Q: Which surface of bacterial osmotically inducible protein C does this minibinder cover?

The target sequence is MLEYGVNAERLDAHGSLASCKEAELLLDTDVDGRMDAFNPAELLLAALAGCMIKGIERVTPMLHFKLRGVEITLRGVRQDSPPKMASVEYTLTVDTDENDRRLELLHQNVMKYGTVYNTLAAGTTITGTIRRAAGKKS

The starting binder is RRKLTRRERRAQRRRARRMKKKVKKLIRKLFKEGELTKPQREFFFDLVEIGEENEEDEDAYDTLRDTILNVDLKNLFV

Folding the sequences together gives this model.
């Protein structure tokens, strides 16, 4: 069983510092918001993005899945009552020559074994697609 | 690079089925020996299914076998 820990400390009225292992992360805890740090909702989306990209990194070398690049775009919609992230919509774009069936199976695997994905899916409607990157240099 | 004949494709599929069986036996053996947890066994079986979609990569099942034997299992699902 894996366990995770994070510490966070208020710096002042405008921000807080989270720390974990040898990493630090500035949090937007400013009541009015700030442009140079992730707020909690944005950080939740970033965690989901990391979960999915890491799932791709885990699987693709195990299968000789030729991977040139990955990016993901996410949008979250908050509701007021109760306050929560009601939905998240994402698009995974993968730069690869692998066939569409392998790409779809990769997507299914990333969802099935993603810890953050499954944690959020219990309370948030997550809808997403995976697609092939457009040929750039063809 | 020339296309494979029907006969050659059949031979590749037969080889892939044999290799798939060997990898599945390894997964079962490691599970019975307590080397894999139930979710880890399921994960590797799911990977076997993905491997079936790449008939032309003759090394795929060898790579999967080597991965199962060498991967850091405690960090597999982080």
């Amino acid at each position: 069983m894996l366990e995770y820990g994070v510490n966070a400390e208020r710096l002042d009225a405008h921000g807080s510092l989270a720390s974990c292992k040898e990493a630090e992360l500035l949090l937007d805890t400013d009541v009015d918001g700030r442009m140079d740090a992730f707020n909690p909702a944005e950080l939740l989306l970033a965690a989901l993005a990391g979960c999915m990209i890491k799932g791709i990194e885990r699987v693709t070398p195990m299968l000789h899945f030729k991977l040139r690049g990955v990016e993901i775009t996410l949008r979250g919609v908050r509701q007021d009552s109760p306050p929560k992230m009601a939905s998240v919509e994402y698009t995974l774009t993968v730069d690869t020559d692998e066939n569409d069936r392998r790409l779809e199976l990769l997507h299914q695997n990333v969802m099935k074994y993603g810890t953050v994905y499954n944690t959020l899916a219990a309370g948030t409607t997550i809808t997403g697609t995976i697609r092939r990157a457009a040929g750039k240099k063809s | 690079r020339r296309k494979l004949t029907r006969r050659e494709r059949r031979a590749q599929r037969r080889r892939a089925r044999r290799m798939k069986k060997k990898v599945k036996k390894l997964i079962r053996k490691l599970f019975k020996e307590g080397e894999l947890t139930k979710p880890q066994r399921e994960f590797f079986f799911d990977l076997v299914e993905i491997g079936e979609e790449n008939e032309e990569d003759e090394d795929a099942y060898d790579t999967l076998r080597d991965t199962i034997l060498n991967v850091d299992l405690k960090n597999l699902f982080v």

A: It covers a mostly helical surface, where the target's nonpolar V59, M62, L63 and L105 and aromatic Y113 lie among the basic R58, R101, R102 and K112. The binder's second helix supplies most of the contacts, its third helix lies against target M62 and H64, and its C-terminal tail reaches target L2. All the structures and outcomes here are computed, not measured.

Q: What does L76I do in the binder's tail?

A: Predicted affinity is about the same. Leucine only grazes target R58 and M62, while the isoleucine mutant has a backbone hydrogen bond to R58 that brings no clear benefit. The starting design stays.

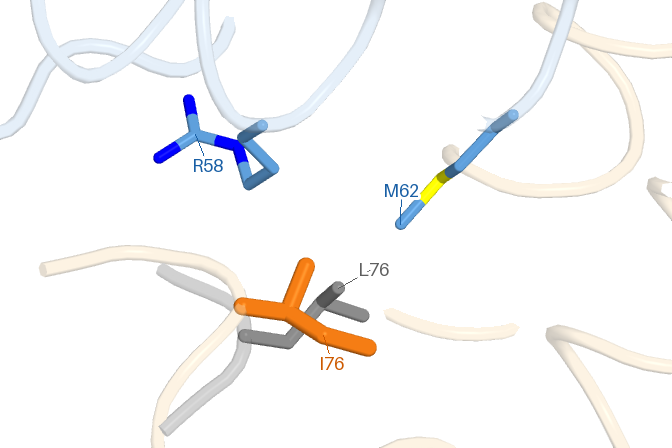
L76I beside target R58 and M62, with the old side chain gray, the new one orange and target residues blue. Each close-up shows one of several predicted models, with close polar atoms joined by dashes; the text follows the consensus of the predictions, so the two can differ.

Q: How about E42D, L47Y and K74Q together?

A: The modelled interface deteriorates. In the second helix, E42 originally forms a salt bridge with target K112 and L47 rests against target V59, M62 and L63; the tail's K74 hardly reaches target L2. The mutant cannot be placed reliably, and the loss cannot be assigned to one mutation.

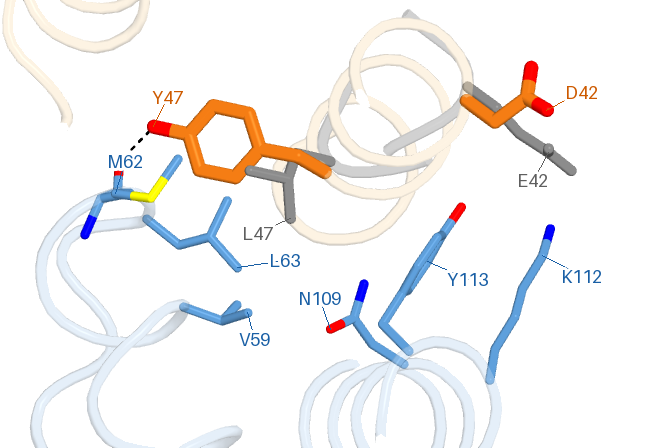
L47Y and E42D with target V59, M62, L63, N109, K112 and Y113.

Q: And L47F alone?

A: It is a poorer predicted binder, with no dependable bound model. Phenylalanine keeps the position nonpolar, so its larger, flat ring may simply fit target V59, M62 and L63 less well than leucine does.

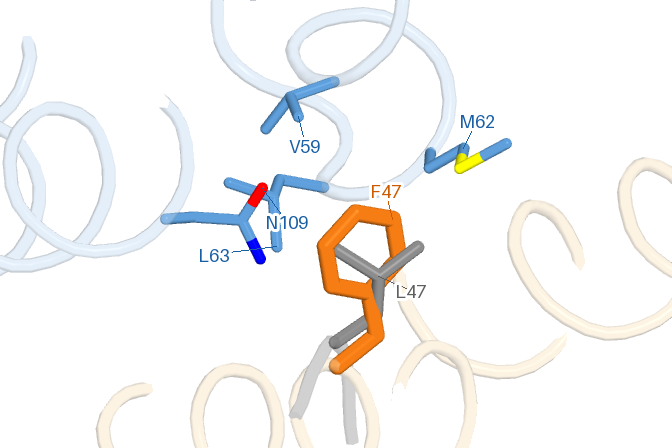
L47F with target V59, M62, L63 and N109.

Q: What comes of F43V, D46G and L47V, all in the second helix?

A: Predicted affinity is lower. Beforehand, F43 lies against target R58, V59, M62 and Y113, while D46 forms a salt bridge with target K112 and a hydrogen bond with Y113. Shrinking both, along with L47, probably strips away packing and polar bonds, and glycine can loosen a helix. The mutant's placement is too uncertain to check this.

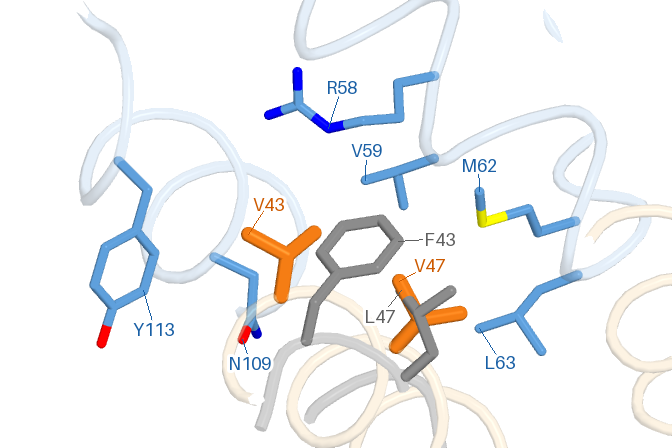
F43V and L47V with target R58, V59, M62, L63, N109 and Y113.

Q: What about just F43I?

A: The modelled interface deteriorates, leaving no trustworthy bound arrangement. Isoleucine is hydrophobic, but it is smaller and branches near the backbone, so it may fail to span target M62 and Y113 as the ring does.

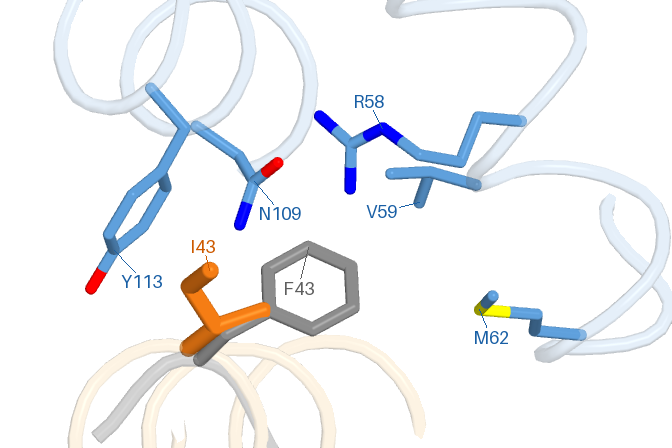
F43I among target R58, V59, M62, N109 and Y113.

Q: Back in the tail, how does L76K fare?

A: Predicted affinity is essentially unchanged, and the mutation is not kept. A backbone hydrogen bond to target R58 replaces leucine's glancing contact. Elsewhere, binder E53 trades its backbone bond to target N99 for a salt bridge with target R101. Position 76 does not appear to need a nonpolar side chain.

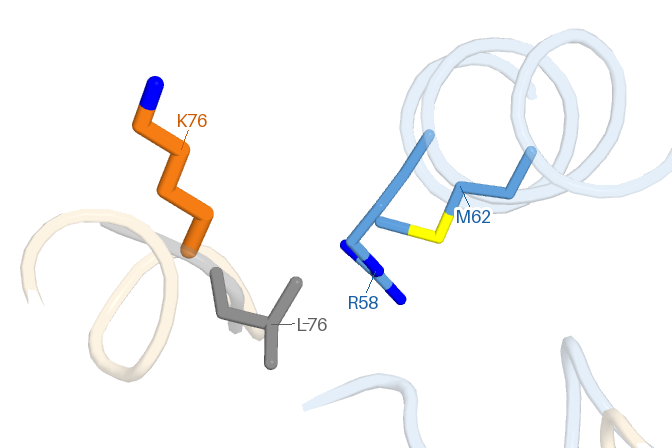
L76K beside target R58 and M62.

Q: What happens with E42Q, plus N54E and D57L in the loop after the second helix?

A: The modelled interface holds about level, so the start remains the best design so far. Q42 has a backbone hydrogen bond to target Y113 in place of the K112 salt bridge. E54 still leans on target R102 but sits near the like-charged target E98, and L57 gives up aspartate's hydrogen bond to target H64. Either the lost contacts matter little or the effects cancel.

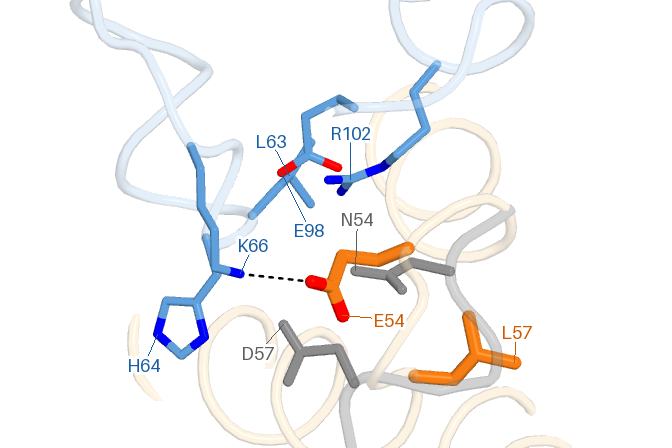
N54E and D57L with target L63, H64, K66, E98 and R102.

Q: How does L47H compare?

A: This mutant is a poorer predicted binder, and its position on the target is unresolved. Histidine's polar ring is plausibly a bad substitute for leucine against the greasy patch of target V59, M62 and L63.

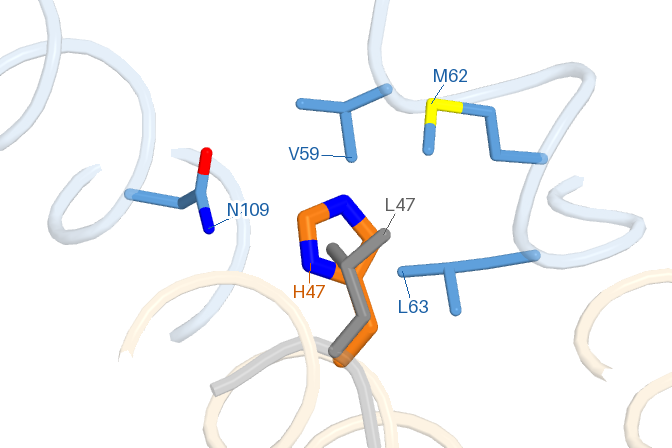
L47H facing target V59, M62, L63 and N109.

Q: And F43L?

A: Predicted affinity is lower, with no reliable complex to inspect. Leucine lacks isoleucine's branch near the backbone yet also falls short, which suggests that the site between target R58, M62 and Y113 prefers phenylalanine's broad aromatic face.

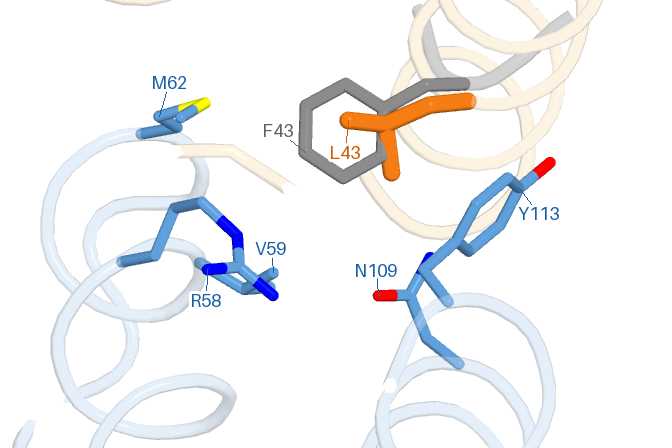
F43L among target R58, V59, M62, N109 and Y113.

Q: What does E53A do at the end of the second helix?

A: The modelled interface improves greatly, making this the best design so far. Alanine keeps the backbone hydrogen bond to target N99 and the packing against R101 and R102. Binder E49 takes over the contact with target L105, and binder G51 gains a backbone bond to R102, although binder D57 and T63 lose their hydrogen bonds to target H64. Glutamate might seem suited to nearby arginines, but a small side chain may let the helix seat better.

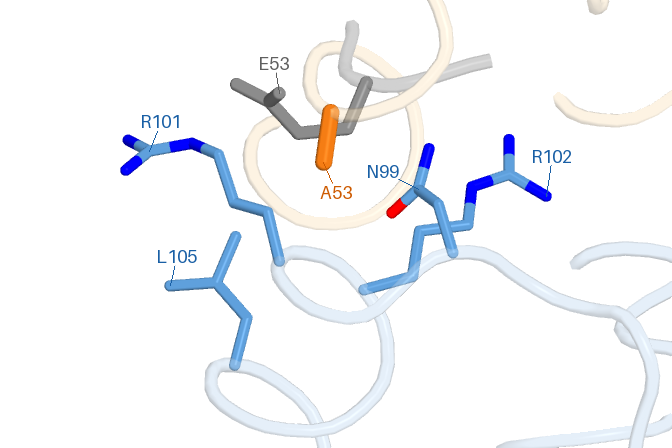
E53A with target N99, R101, R102 and L105.

Q: Building on that design, what does A53K give?

A: Predicted affinity is much lower. Lysine lies along target R101 and L105, but the backbone bond to N99 disappears, as do the contacts that binder I50, G51 and position 53 make with target R102. Both its length and its positive charge beside two arginines could be responsible.

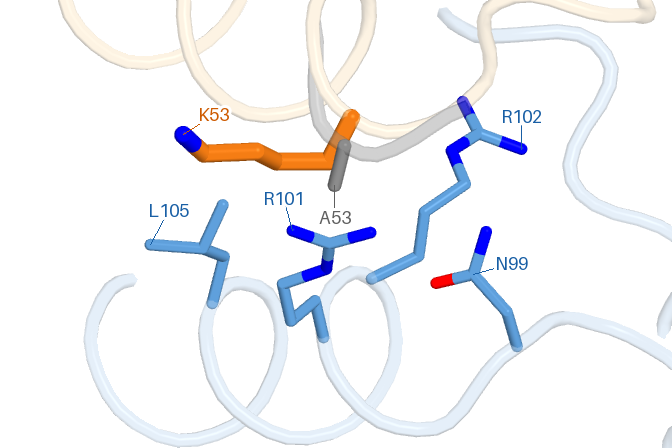
A53K with target N99, R101, R102 and L105.

Q: And A53R combined with D57E and K74S?

A: The result is a poorer predicted binder, so A53 stays. R53 finds no stable partner. E57 loses aspartate's salt bridge to target R102 while remaining near the acidic target E98, and S74, like lysine, only skims target L2. This fits a preference for a small residue at 53, though the mutations are not separated.

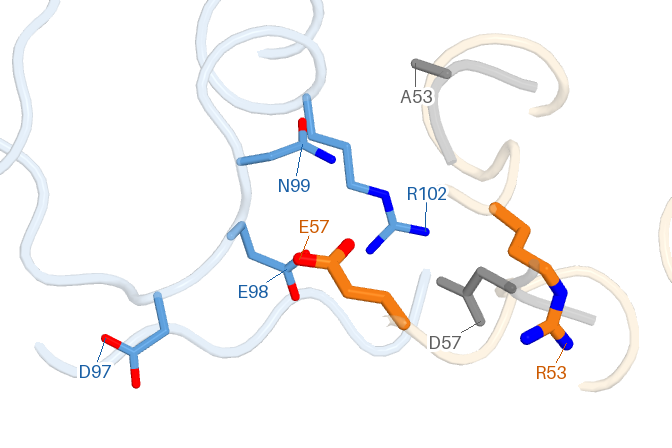
A53R and D57E with target D97, E98, N99 and R102, the old binder laid onto the new pose.

Q: What is the effect of L47A?

A: The modelled interface deteriorates sharply. Where leucine presses against target V59, M62 and L63, alanine scarcely reaches L63. A methyl group probably leaves this hydrophobic patch underfilled.

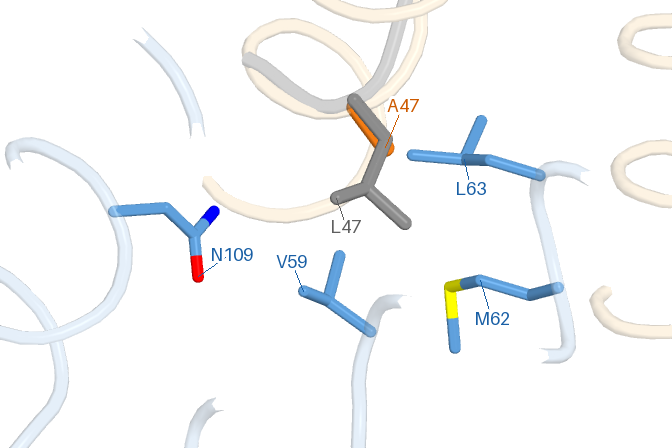
L47A facing target V59, M62, L63 and N109.

Q: What about V78D, at the binder's C-terminus?

A: Predicted affinity is higher, and V78D joins E53A in the best design so far. Aspartate retains valine's contact with target L2 and backbone bond to target K54, and adds a salt bridge with K54 and a hydrogen bond to target Y4. Binder F77 and D78 also gain backbone bonds to target R58. The acid seems to fasten the tail to this basic, polar edge.

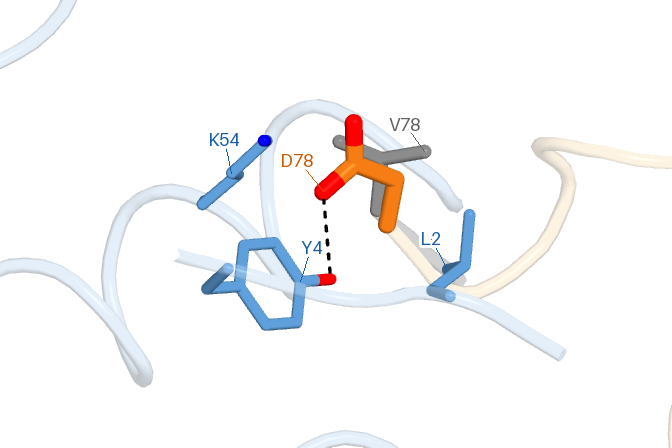
V78D with target L2, Y4 and K54.

Q: How does the loop mutation N54I fare on that background?

A: It makes a far poorer predicted binder. Isoleucine still touches target R102, but binder G51 loses its backbone bond to that arginine and binder D57 no longer rests against it. Asparagine may support a loop shape that the branched isoleucine adopts less easily.

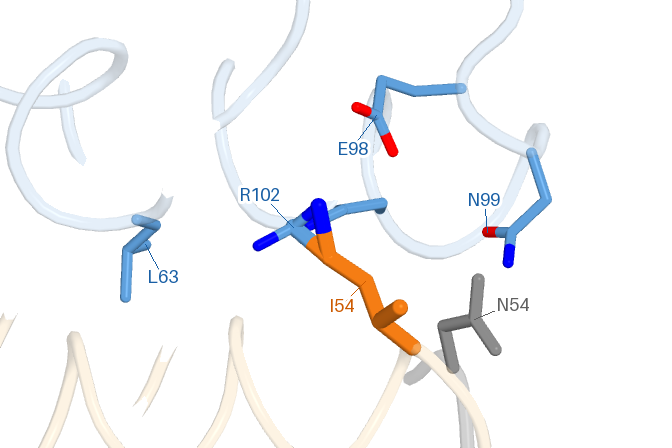
N54I with target L63, E98, N99 and R102.

Q: What does L47R do?

A: Predicted affinity is far lower, and no credible bound arrangement emerges. Arginine would bring a long, charged side chain onto target V59, M62 and L63, where shedding its water is likely to be costly.

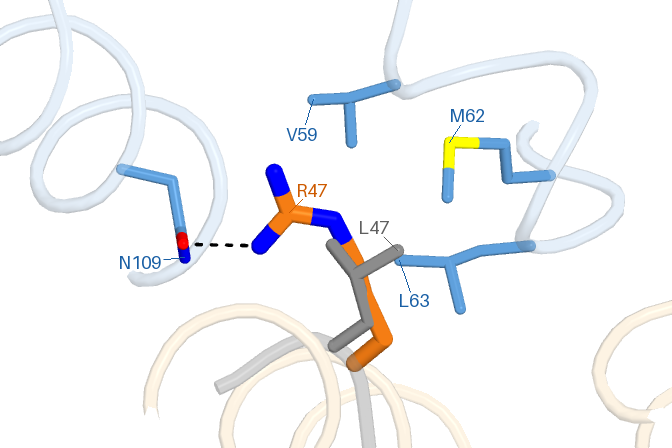
L47R facing target V59, M62, L63 and N109.

Q: And L47Y by itself?

A: The modelled interface deteriorates badly, and the binder's placement is uncertain. As with phenylalanine and histidine, a rigid ring seems ill matched to the target patch that leucine covers.

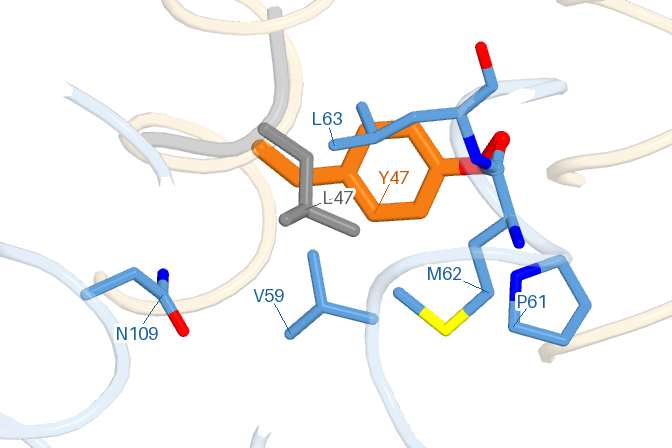
L47Y with target V59, P61, M62, L63 and N109.

Q: What about D59T and A60Q in the third helix, with K74E in the tail?

A: This is a better predicted binder, and all three mutations are carried forward. Q60 keeps alanine's contact with target L63 and adds a hydrogen bond to target R102, while positions 59 and 74 still only brush the target. Binder F43 gains contact with target N109 and binder D57 regains target H64, but the bonds from binder E42 to K112 and from G51 to R102 are lost. Glutamine's reach is a plausible contributor, though no mutant isolates it.

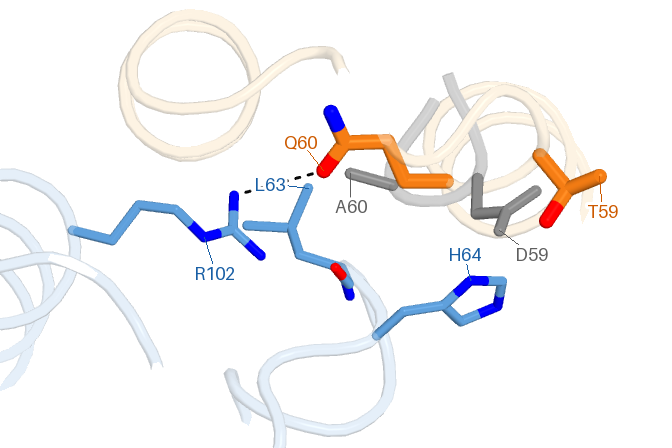
A60Q and D59T with target L63, H64 and R102.

Q: How does L76Y compare with that design?

A: Predicted affinity is lower, so leucine stays. Tyrosine keeps the backbone bond to target R58 and adds packing against R58 and M62, and binder E42 recovers its salt bridge. However, binder F77 loses its bond to R58 and binder D78 its bond to target Y4. The ring may shift the tail, but these mixed changes do not settle the cause.

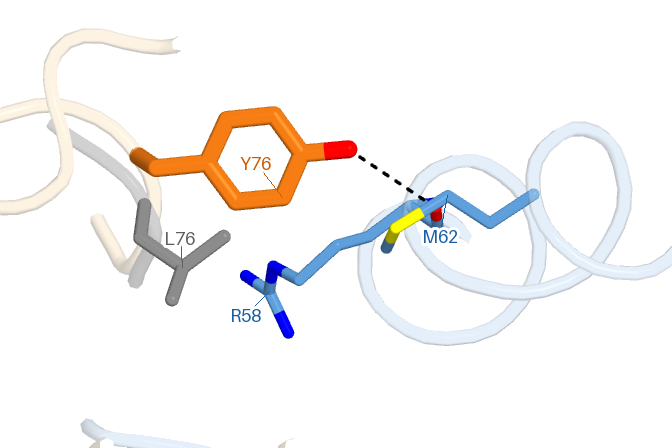
L76Y beside target R58 and M62.

Q: Which design is best overall?

A: The one carrying E53A, D59T, A60Q, K74E and V78D. It is a far better predicted binder than the start, with a confidently modelled interface.

Its sequence is RRKLTRRERRAQRRRARRMKKKVKKLIRKLFKEGELTKPQREFFFDLVEIGEANEEDETQYDTLRDTILNVDLENLFD

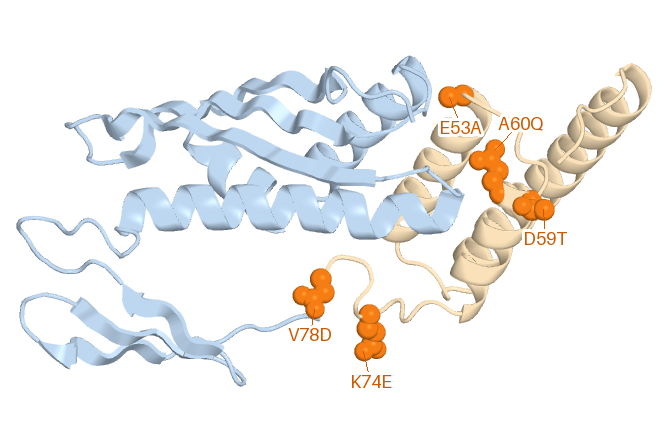
The final complex, with the target pale blue, the binder pale orange and side chains that differ from the start as orange spheres.

Q: So what does this target want from a binder?

A: The predictions favor a closely fitted hydrophobic center on the binder's second helix: phenylalanine at 43 against target M62 and Y113, and leucine at 47 on target V59, M62 and L63. Binder D46 and I50 flank this center with polar bonds and packing, though neither is changed alone.

Around it, they favor a small residue at 53 beside target R101 and R102, and aspartate at 78 to meet target K54 and Y4. Glutamine at 60, reaching target R102, is favored as a set with binder T59 and E74.

They disfavor aliphatic replacements at 43; rings, positive charge or a much shorter side chain at 47; long basic residues at 53; and isoleucine at 54. Position 76 accepts isoleucine or lysine in the starting design, but tyrosine there lowers the final design's predicted affinity despite its extra packing.